Scientist: The target is a bacterial nucleotide binding protein, PINc, and the site is a mostly helical surface with adjoining loops. The binder is a 78-residue minibinder.

Target sequence: MKLVLDTNVLIAAFIARGTCHELLEHCALRHTIFISDFILNEFETNLVSKFGFTAEEAAAAAALVHTRAVMHSPEPLSERVCRDRDDDNVLALALAASADCIVTGDKDLLLLAQYRGLPVVAPGEFWQFENSYRR

Starting binder: SRARRRERRRRYREALRELEELPPREREFLERFLGGRPLPEALRERARRRADELEGTSAGRVVRIFYDLQAGMADLAE

Co-folded model of the target and the binder:
Amino acid sequence: MKLVLDTNVLIAAFIARGTCHELLEHCALRHTIFISDFILNEFETNLVSKFGFTAEEAAAAAALVHTRAVMHSPEPLSERVCRDRDDDNVLALALAASADCIVTGDKDLLLLAQYRGLPVVAPGEFWQFENSYRR
Amino acid sequence: SRARRRERRRRYREALRELEELPPREREFLERFLGGRPLPEALRERARRRADELEGTSAGRVVRIFYDLQAGMADLAE
Repeated sequence: MKLVLDTNVLIAAFIARGTCHELLEHCALRHTIFISDFILNEFETNLVSKFGFTAEEAAAAAALVHTRAVMHSPEPLSERVCRDRDDDNVLALALAASADCIVTGDKDLLLLAQYRGLPVVAPGEFWQFENSYRR
Repeated sequence: SRARRRERRRRYREALRELEELPPREREFLERFLGGRPLPEALRERARRRADELEGTSAGRVVRIFYDLQAGMADLAE
């Protein structure tokens, strides 16, 4: 599958052992993960501003995430979709990459449930989604 | 070749030493991302290219250590 892991999933995978960490490792081995400069910058910025990382620590973390994924530079959506404009960047990446799903803990994205046929799933729901999806 | 394998082993041992010298949080990131299994060759190669792109930076050093450890793990797994 072609996957987009939202910033909050990547942060959770990095900060603690648990479901998101296992998800990231599994998806890196079994699927293709797509990222953008927006997601990497948001990941890096949040580590500094919210989790007490130094700029150097956050840059190293972002560089490690980059080794797991394929970079895309999506065009902005033609229209605003989400209440938070930053979430539109996640949708734009998913469209540009022809993703099979978005994995996110963001309630605003989850409320969409799907976008143009593209499923939006929580990390805890991913394994069930993967089992029902075969390529 | 035997020479290339010896060089990867040398770099693996050096990377283990450098890992111990990293600042604690960077070491934790790397150990957490290193995992118990080597990544597929294509992803390891992307890590090598990323380390080259970041050469001369602290982040590039971390990615180089990650790559050298991953390459050595792949050799051990055969």

Colleague: All structures and binding effects here come from computation, not measurement.

Scientist: Would G35->D + A47->L, in a loop and helix 3, be a step backward for this binder?

Colleague: The starting binder has no reliable placement on the target, so its contacts are unknown. Yes, predicted binding worsens. The variant cannot be placed either, leaving the cause open.

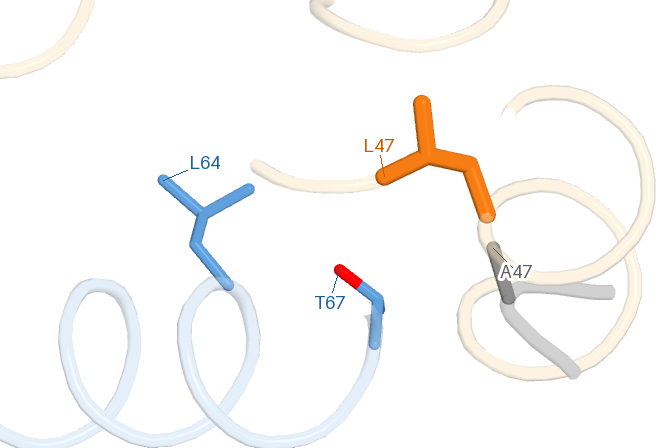
Binder mutation A47->L near target L64 and T67, with the old side chain gray, the new one orange and target residues blue. In every panel, a dashed line is a polar contact in that particular model; the text goes by what most predictions agree on, which may be fewer bonds.

Scientist: What is the expected effect of L54->A, in helix 3?

Colleague: The leucine's partners are likewise unknown. The mutation is expected to diminish binding. Alanine removes nonpolar bulk, but no dependable pose shows whether that matters.

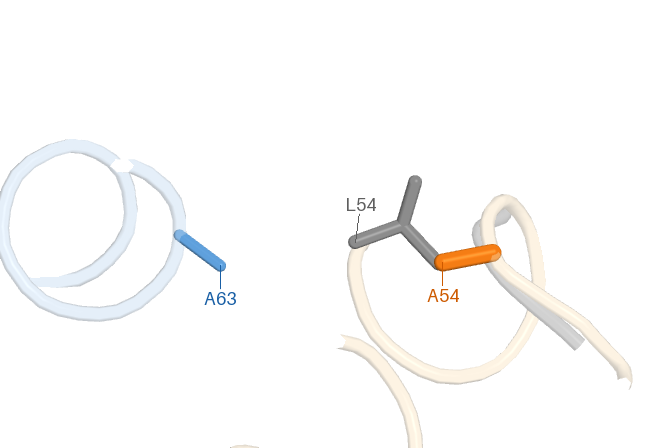
Binder mutation L54->A near target A63.

Scientist: Is P40->W, in the loop before helix 3, worth it?

Colleague: The proline has no established contacts. Probably not; binding is predicted to fall. Losing proline's rigidity could loosen the loop, though the pose remains uncertain.

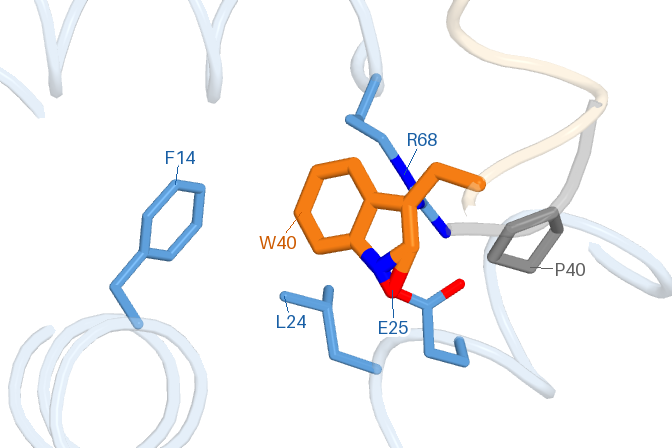
Binder mutation P40->W near target F14, L24, E25 and R68, with the old binder laid onto the new pose.

Scientist: Does F29->M + R46->K, in helices 2 and 3, make this a weaker binder?

Colleague: Neither old residue has known partners. Not weaker; far stronger in the prediction, and this becomes the running best. Binder M29 nestles against target F14, F53 and A61, while binder K46 hydrogen-bonds to the backbone of target A69. Flexible methionine may suit that nonpolar patch, but neither mutation can take sole credit.

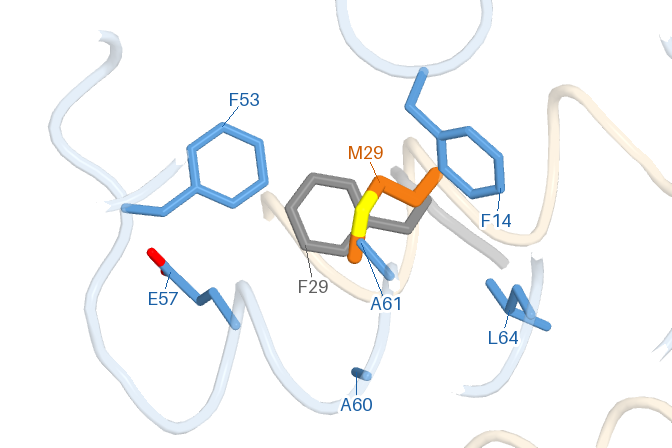
Binder mutation F29->M among target F14, F53, A60, A61 and L64.

Scientist: Were the binder to carry R25->E + L43->A, how would it fare?

Colleague: Binder R25, in helix 2, hydrogen-bonds to target G52's backbone, lies against F53 and forms a salt bridge with E57. Binder L43, in helix 3, grazes target A28, T67 and R68. Likely far worse than the running best, with no trustworthy pose. Glutamate plausibly turns attraction to target E57 into repulsion, though the alanine may contribute.

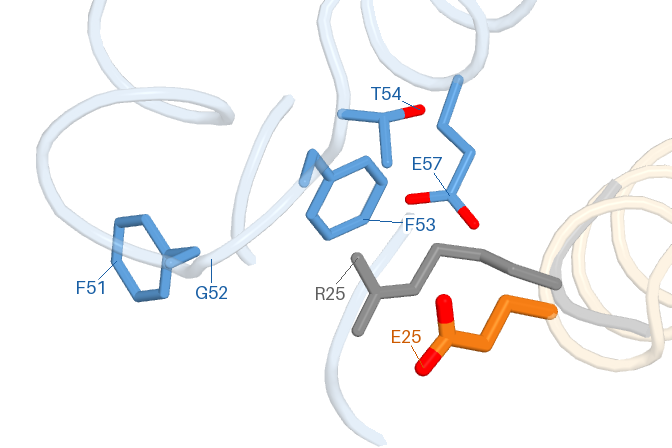
Binder mutation R25->E near target G52, F53 and E57.

Scientist: Would K46->Q + V62->W be a step backward?

Colleague: Binder K46 bonds to target A69's backbone, and binder V62, in helix 4, touches target A60 and L64. Yes, modelled binding worsens. Glutamine bonds to the backbones of target H66 and A69, but tryptophan keeps only A60. It may be too bulky to sit snugly against that helix.

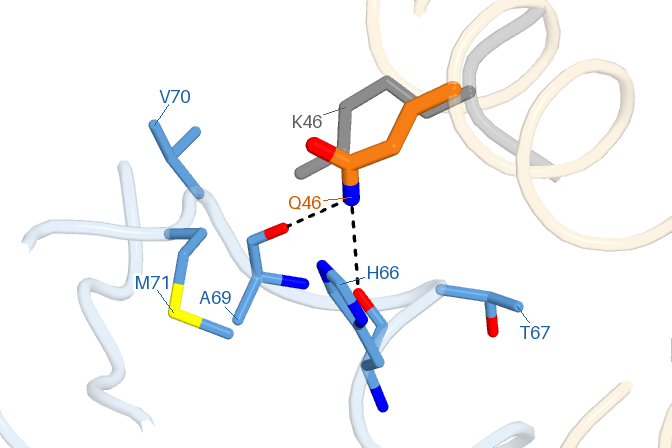
Binder mutation K46->Q near target H66, T67 and A69.

Scientist: Briefly, what should A47->V do?

Colleague: Binder A47 rests on target T67. The mutation is expected to diminish binding. Valine keeps that contact, but binder R32 loses target R17, and binder F33 trades target H21 for L64. The extra bulk may shift how helix 2 sits.

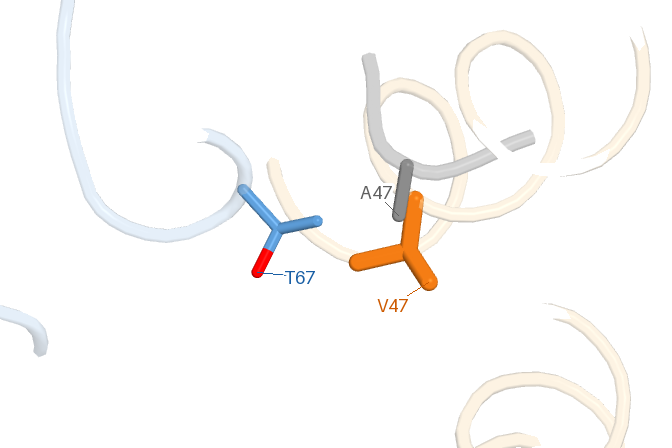
Binder mutation A47->V beside target T67.

Scientist: I'm thinking about R25->H + F33->L. Worth it?

Colleague: Binder R25 holds target G52, F53 and E57, while binder F33, also in helix 2, spans target F14, H21, L24, E25 and R68. Probably not; binding is predicted to fall steeply, and the placement becomes unreliable. Histidine is shorter than arginine and mostly neutral, and leucine lacks the broad ring, so either could remove an anchor.

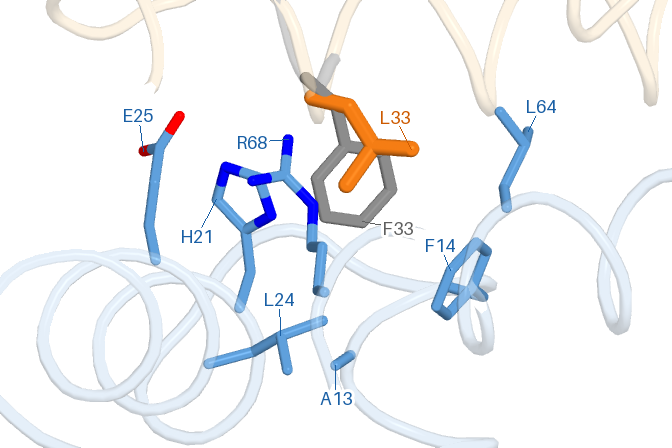
Binder mutation F33->L among target F14, H21, L24, E25 and R68.

Scientist: I wonder whether R32->L + S58->D weakens the binder.

Colleague: Binder R32, in helix 2, hydrogen-bonds to target F14's backbone and touches A16 and R17; its own backbone bonds to target H21. Binder S58, in helix 4, skims target E56. Yes, it is predicted to be weaker. Leucine touches target F14, R17 and H21, but keeps only the H21 hydrogen bond. Aspartate brings a like charge near target E56. Both are plausible costs.

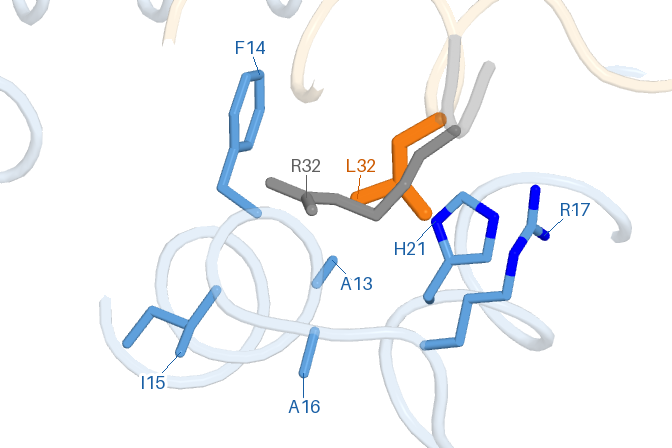
Binder mutation R32->L near target F14, A16, R17 and H21.

Scientist: With L39->Q + V63->L, how would it fare against the running best?

Colleague: Binder L39, in the loop, brushes target A28, L29, T67 and R68, and binder V63, in helix 4, meets target A63. Likely better, and both mutations carry forward. Glutamine only grazes target E25 and L29, while the new leucine covers target A63, L64 and T67. Binder P40 also gains target L29. Leucine's longer reach may help, though its effect is not isolated.

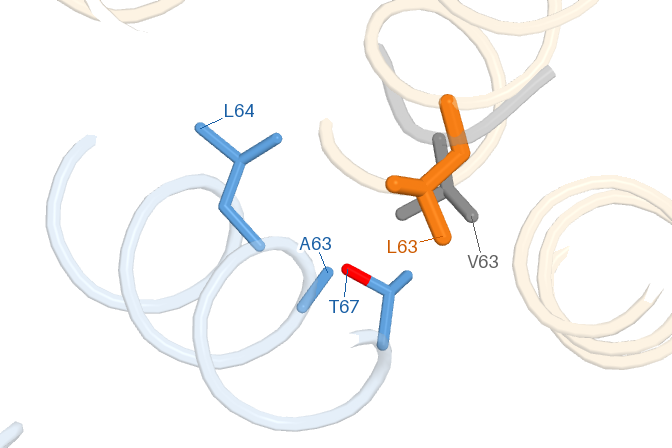
Binder mutation V63->L near target A63, L64 and T67.

Scientist: Would A59->S set the binder back?

Colleague: Binder A59, in helix 4, sits against the target's own A59. Yes, predicted binding worsens. Serine touches target A59 and A60, but these nonpolar side chains offer its hydroxyl no hydrogen bond, which may explain the loss.

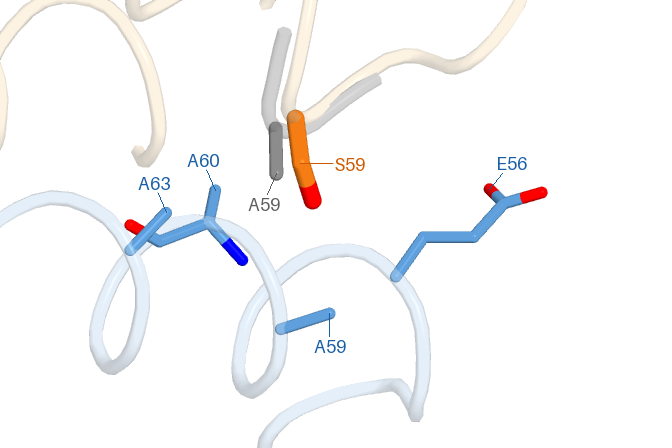
Binder mutation A59->S near target E56, A59, A60 and A63.

Scientist: What is expected of E7->A + R25->E?

Colleague: Binder E7, in helix 1, has no lasting target contact, whereas binder R25 pairs with target E57. The mutations are expected to diminish binding greatly, leaving no dependable pose. Each trial replacing R25 has this result, suggesting that the arginine matters, although a second mutation always accompanies it.

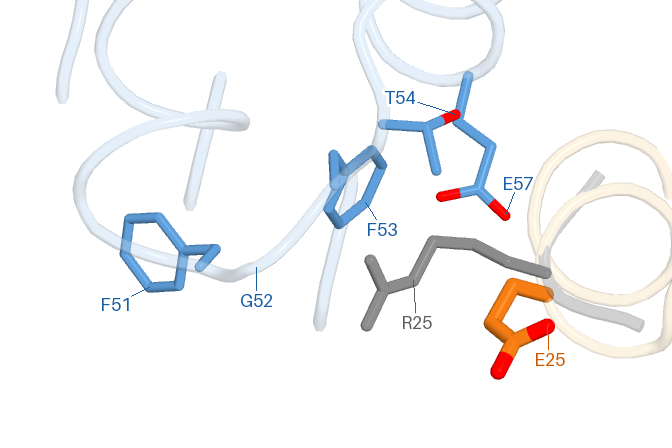
Binder mutation R25->E beside target F51, G52, F53, T54 and E57.

Scientist: Is E26->H + A59->V worth making?

Colleague: Binder E26, in helix 2, leans on target E57, and binder A59 on target A59. Probably not; a large fall in binding is predicted. Histidine keeps target E57 and valine adds A60, but binder R32 and F33 lose their packing against target H21. Perhaps the new side chains tilt the binder, disturbing distant contacts.

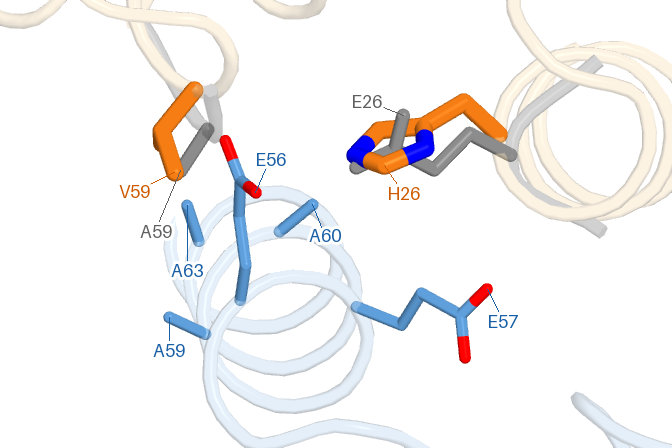
Binder mutations E26->H + A59->V near target E56, E57, A59 and A60.

Scientist: Does A42->E make it a weaker binder?

Colleague: Binder A42, in helix 3, makes no consistent contact with the target. Yes, much weaker in the model. Glutamate finds no steady partner either. Contacts shift elsewhere, with binder F33 losing target E25, for example, but they don't explain so large a drop.

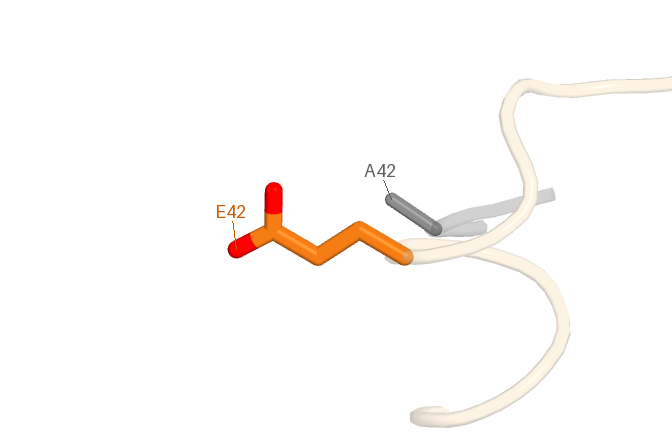
Binder mutation A42->E, with no target residue close enough to draw.

Scientist: Were it to carry R50->E + L54->I, how would it compare?

Colleague: In helix 3, binder R50 lies against target H66, and binder L54 just reaches target A63. Likely far worse than the running best, and the pose becomes uncertain. Added negative charge may suit this glutamate-bearing surface poorly, but isoleucine's branching could also strain the helix.

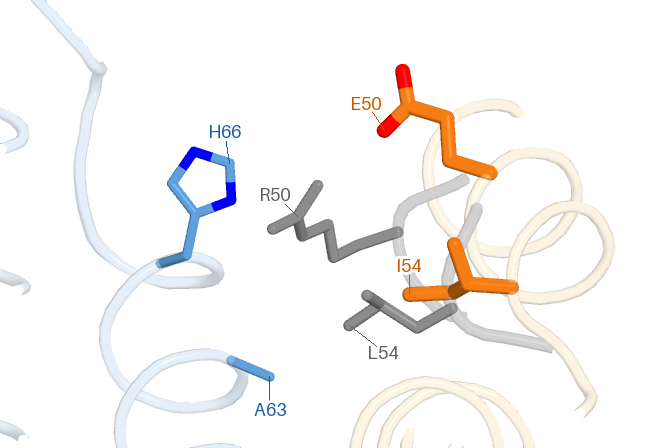
Binder mutations R50->E + L54->I near target A63 and H66.

Scientist: Would A47->V be a step backward on the current running best?

Colleague: Binder A47 still rests on target T67. No, a predicted step forward, and it is kept. Valine retains T67, binder R50 gains it too, and binder F66 regains target L64, although binder K46 loses its hydrogen bond. The same mutation hurts before L39->Q + V63->L, so that pair may seat the binder in a way that accommodates valine.

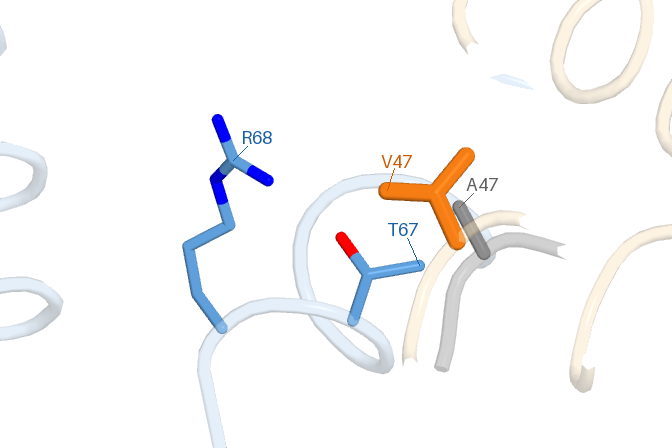
Binder mutation A47->V near target T67 and R68.

Scientist: In short, what is the expected effect of Q39->L + K46->R?

Colleague: Binder Q39 now hydrogen-bonds to target R68, while binder K46 lightly touches target T67, A69 and V70. The pair is expected to diminish binding sharply. Leucine only brushes target R68, and the new arginine's contacts are glancing too. Losing glutamine's hydrogen bond is a plausible cause.

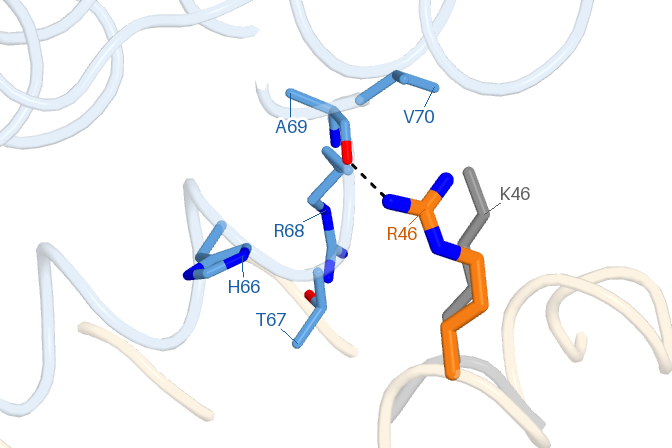
Binder mutation K46->R near target T67, R68, A69 and V70.

Scientist: How about M29->F + K46->R? Worth it?

Colleague: Binder M29 fits against target F14, A60, A61 and L64, and binder K46 has those same light contacts. Not for binding; little change is expected, and the running best stays. Phenylalanine keeps target F14, A60 and A61, and arginine settles on T67. This undoes both mutations of the earlier large gain, so the intervening ones may make that pair dispensable. It also casts more suspicion on Q39->L in the previous trial.

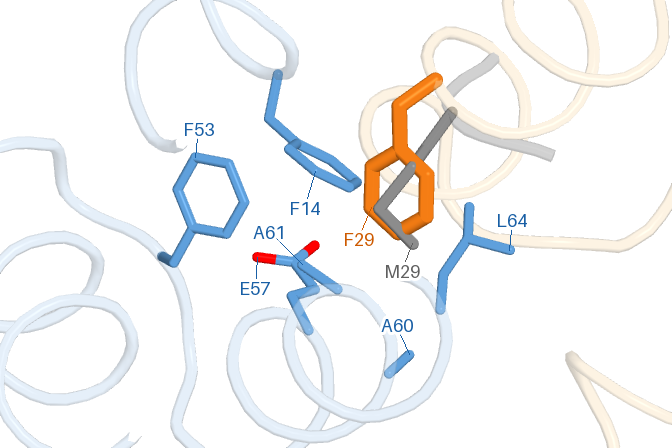
Binder mutation M29->F among target F14, A60, A61 and L64.

Scientist: Does E41->P + A59->S weaken the binder?

Colleague: Binder E41, at the start of helix 3, has no regular target partner, and binder A59 meets target A59. Yes, it is predicted to be far weaker, with no reliable placement. Serine already hurts alone in an earlier design, and proline may add a backbone constraint.

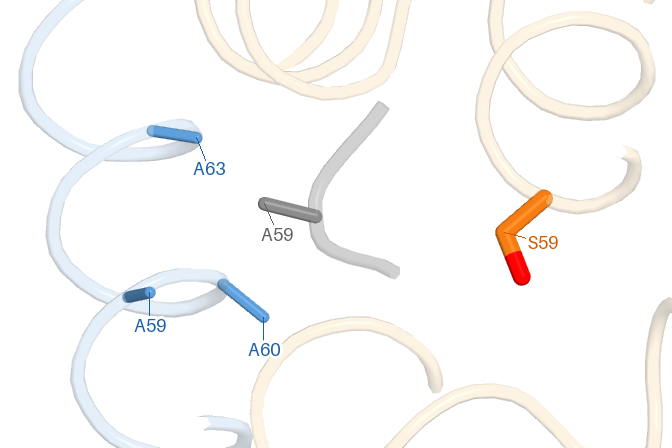
Binder mutation A59->S near target A59, A60 and A63, with the variant laid onto the earlier design's pose.

Scientist: Which design is best overall?

Colleague: The one carrying F29->M + L39->Q + R46->K + A47->V + V63->L. It is predicted to bind far better than the start, with a confidently modelled interface.

Final binder: SRARRRERRRRYREALRELEELPPREREMLERFLGGRPQPEALREKVRRRADELEGTSAGRVLRIFYDLQAGMADLAE

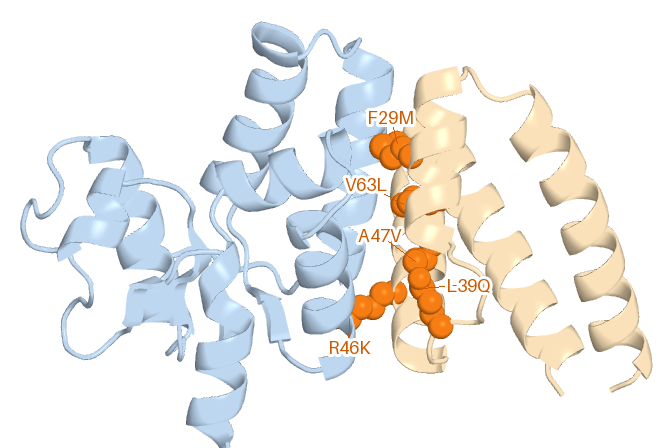
The whole final complex, with the target pale blue, the binder pale orange and side chains that differ from the start as orange spheres.

Scientist: So what does this target want from a binder?

Colleague: On binder helix 2, the predictions favor arginine at 25 for target G52 and E57, and at 32 for target F14's backbone. They favor large nonpolar side chains around target F14: methionine at 29, or phenylalanine in the final setting, and phenylalanine at 33. In the loop, binder Q39 offers target R68 a hydrogen bond, and binder P40 meets target L29.

Binder helices 3 and 4 cover the target helix running through A59 to R68. Here the predictions favor a small alanine at binder position 59, nonpolar L43, V62, L63 and F66, and R50 against target H66 and T67. Binder V47 helps only once Q39 and L63 are present.

They disfavor acidic residues at binder positions 25, 42, 50 and 58, serine or valine at 59, tryptophan at 62, and leucine at 32, 33 or 39. Most of that evidence comes from paired mutations; of these, only glutamate at 42 and serine at 59 are disfavored in isolation.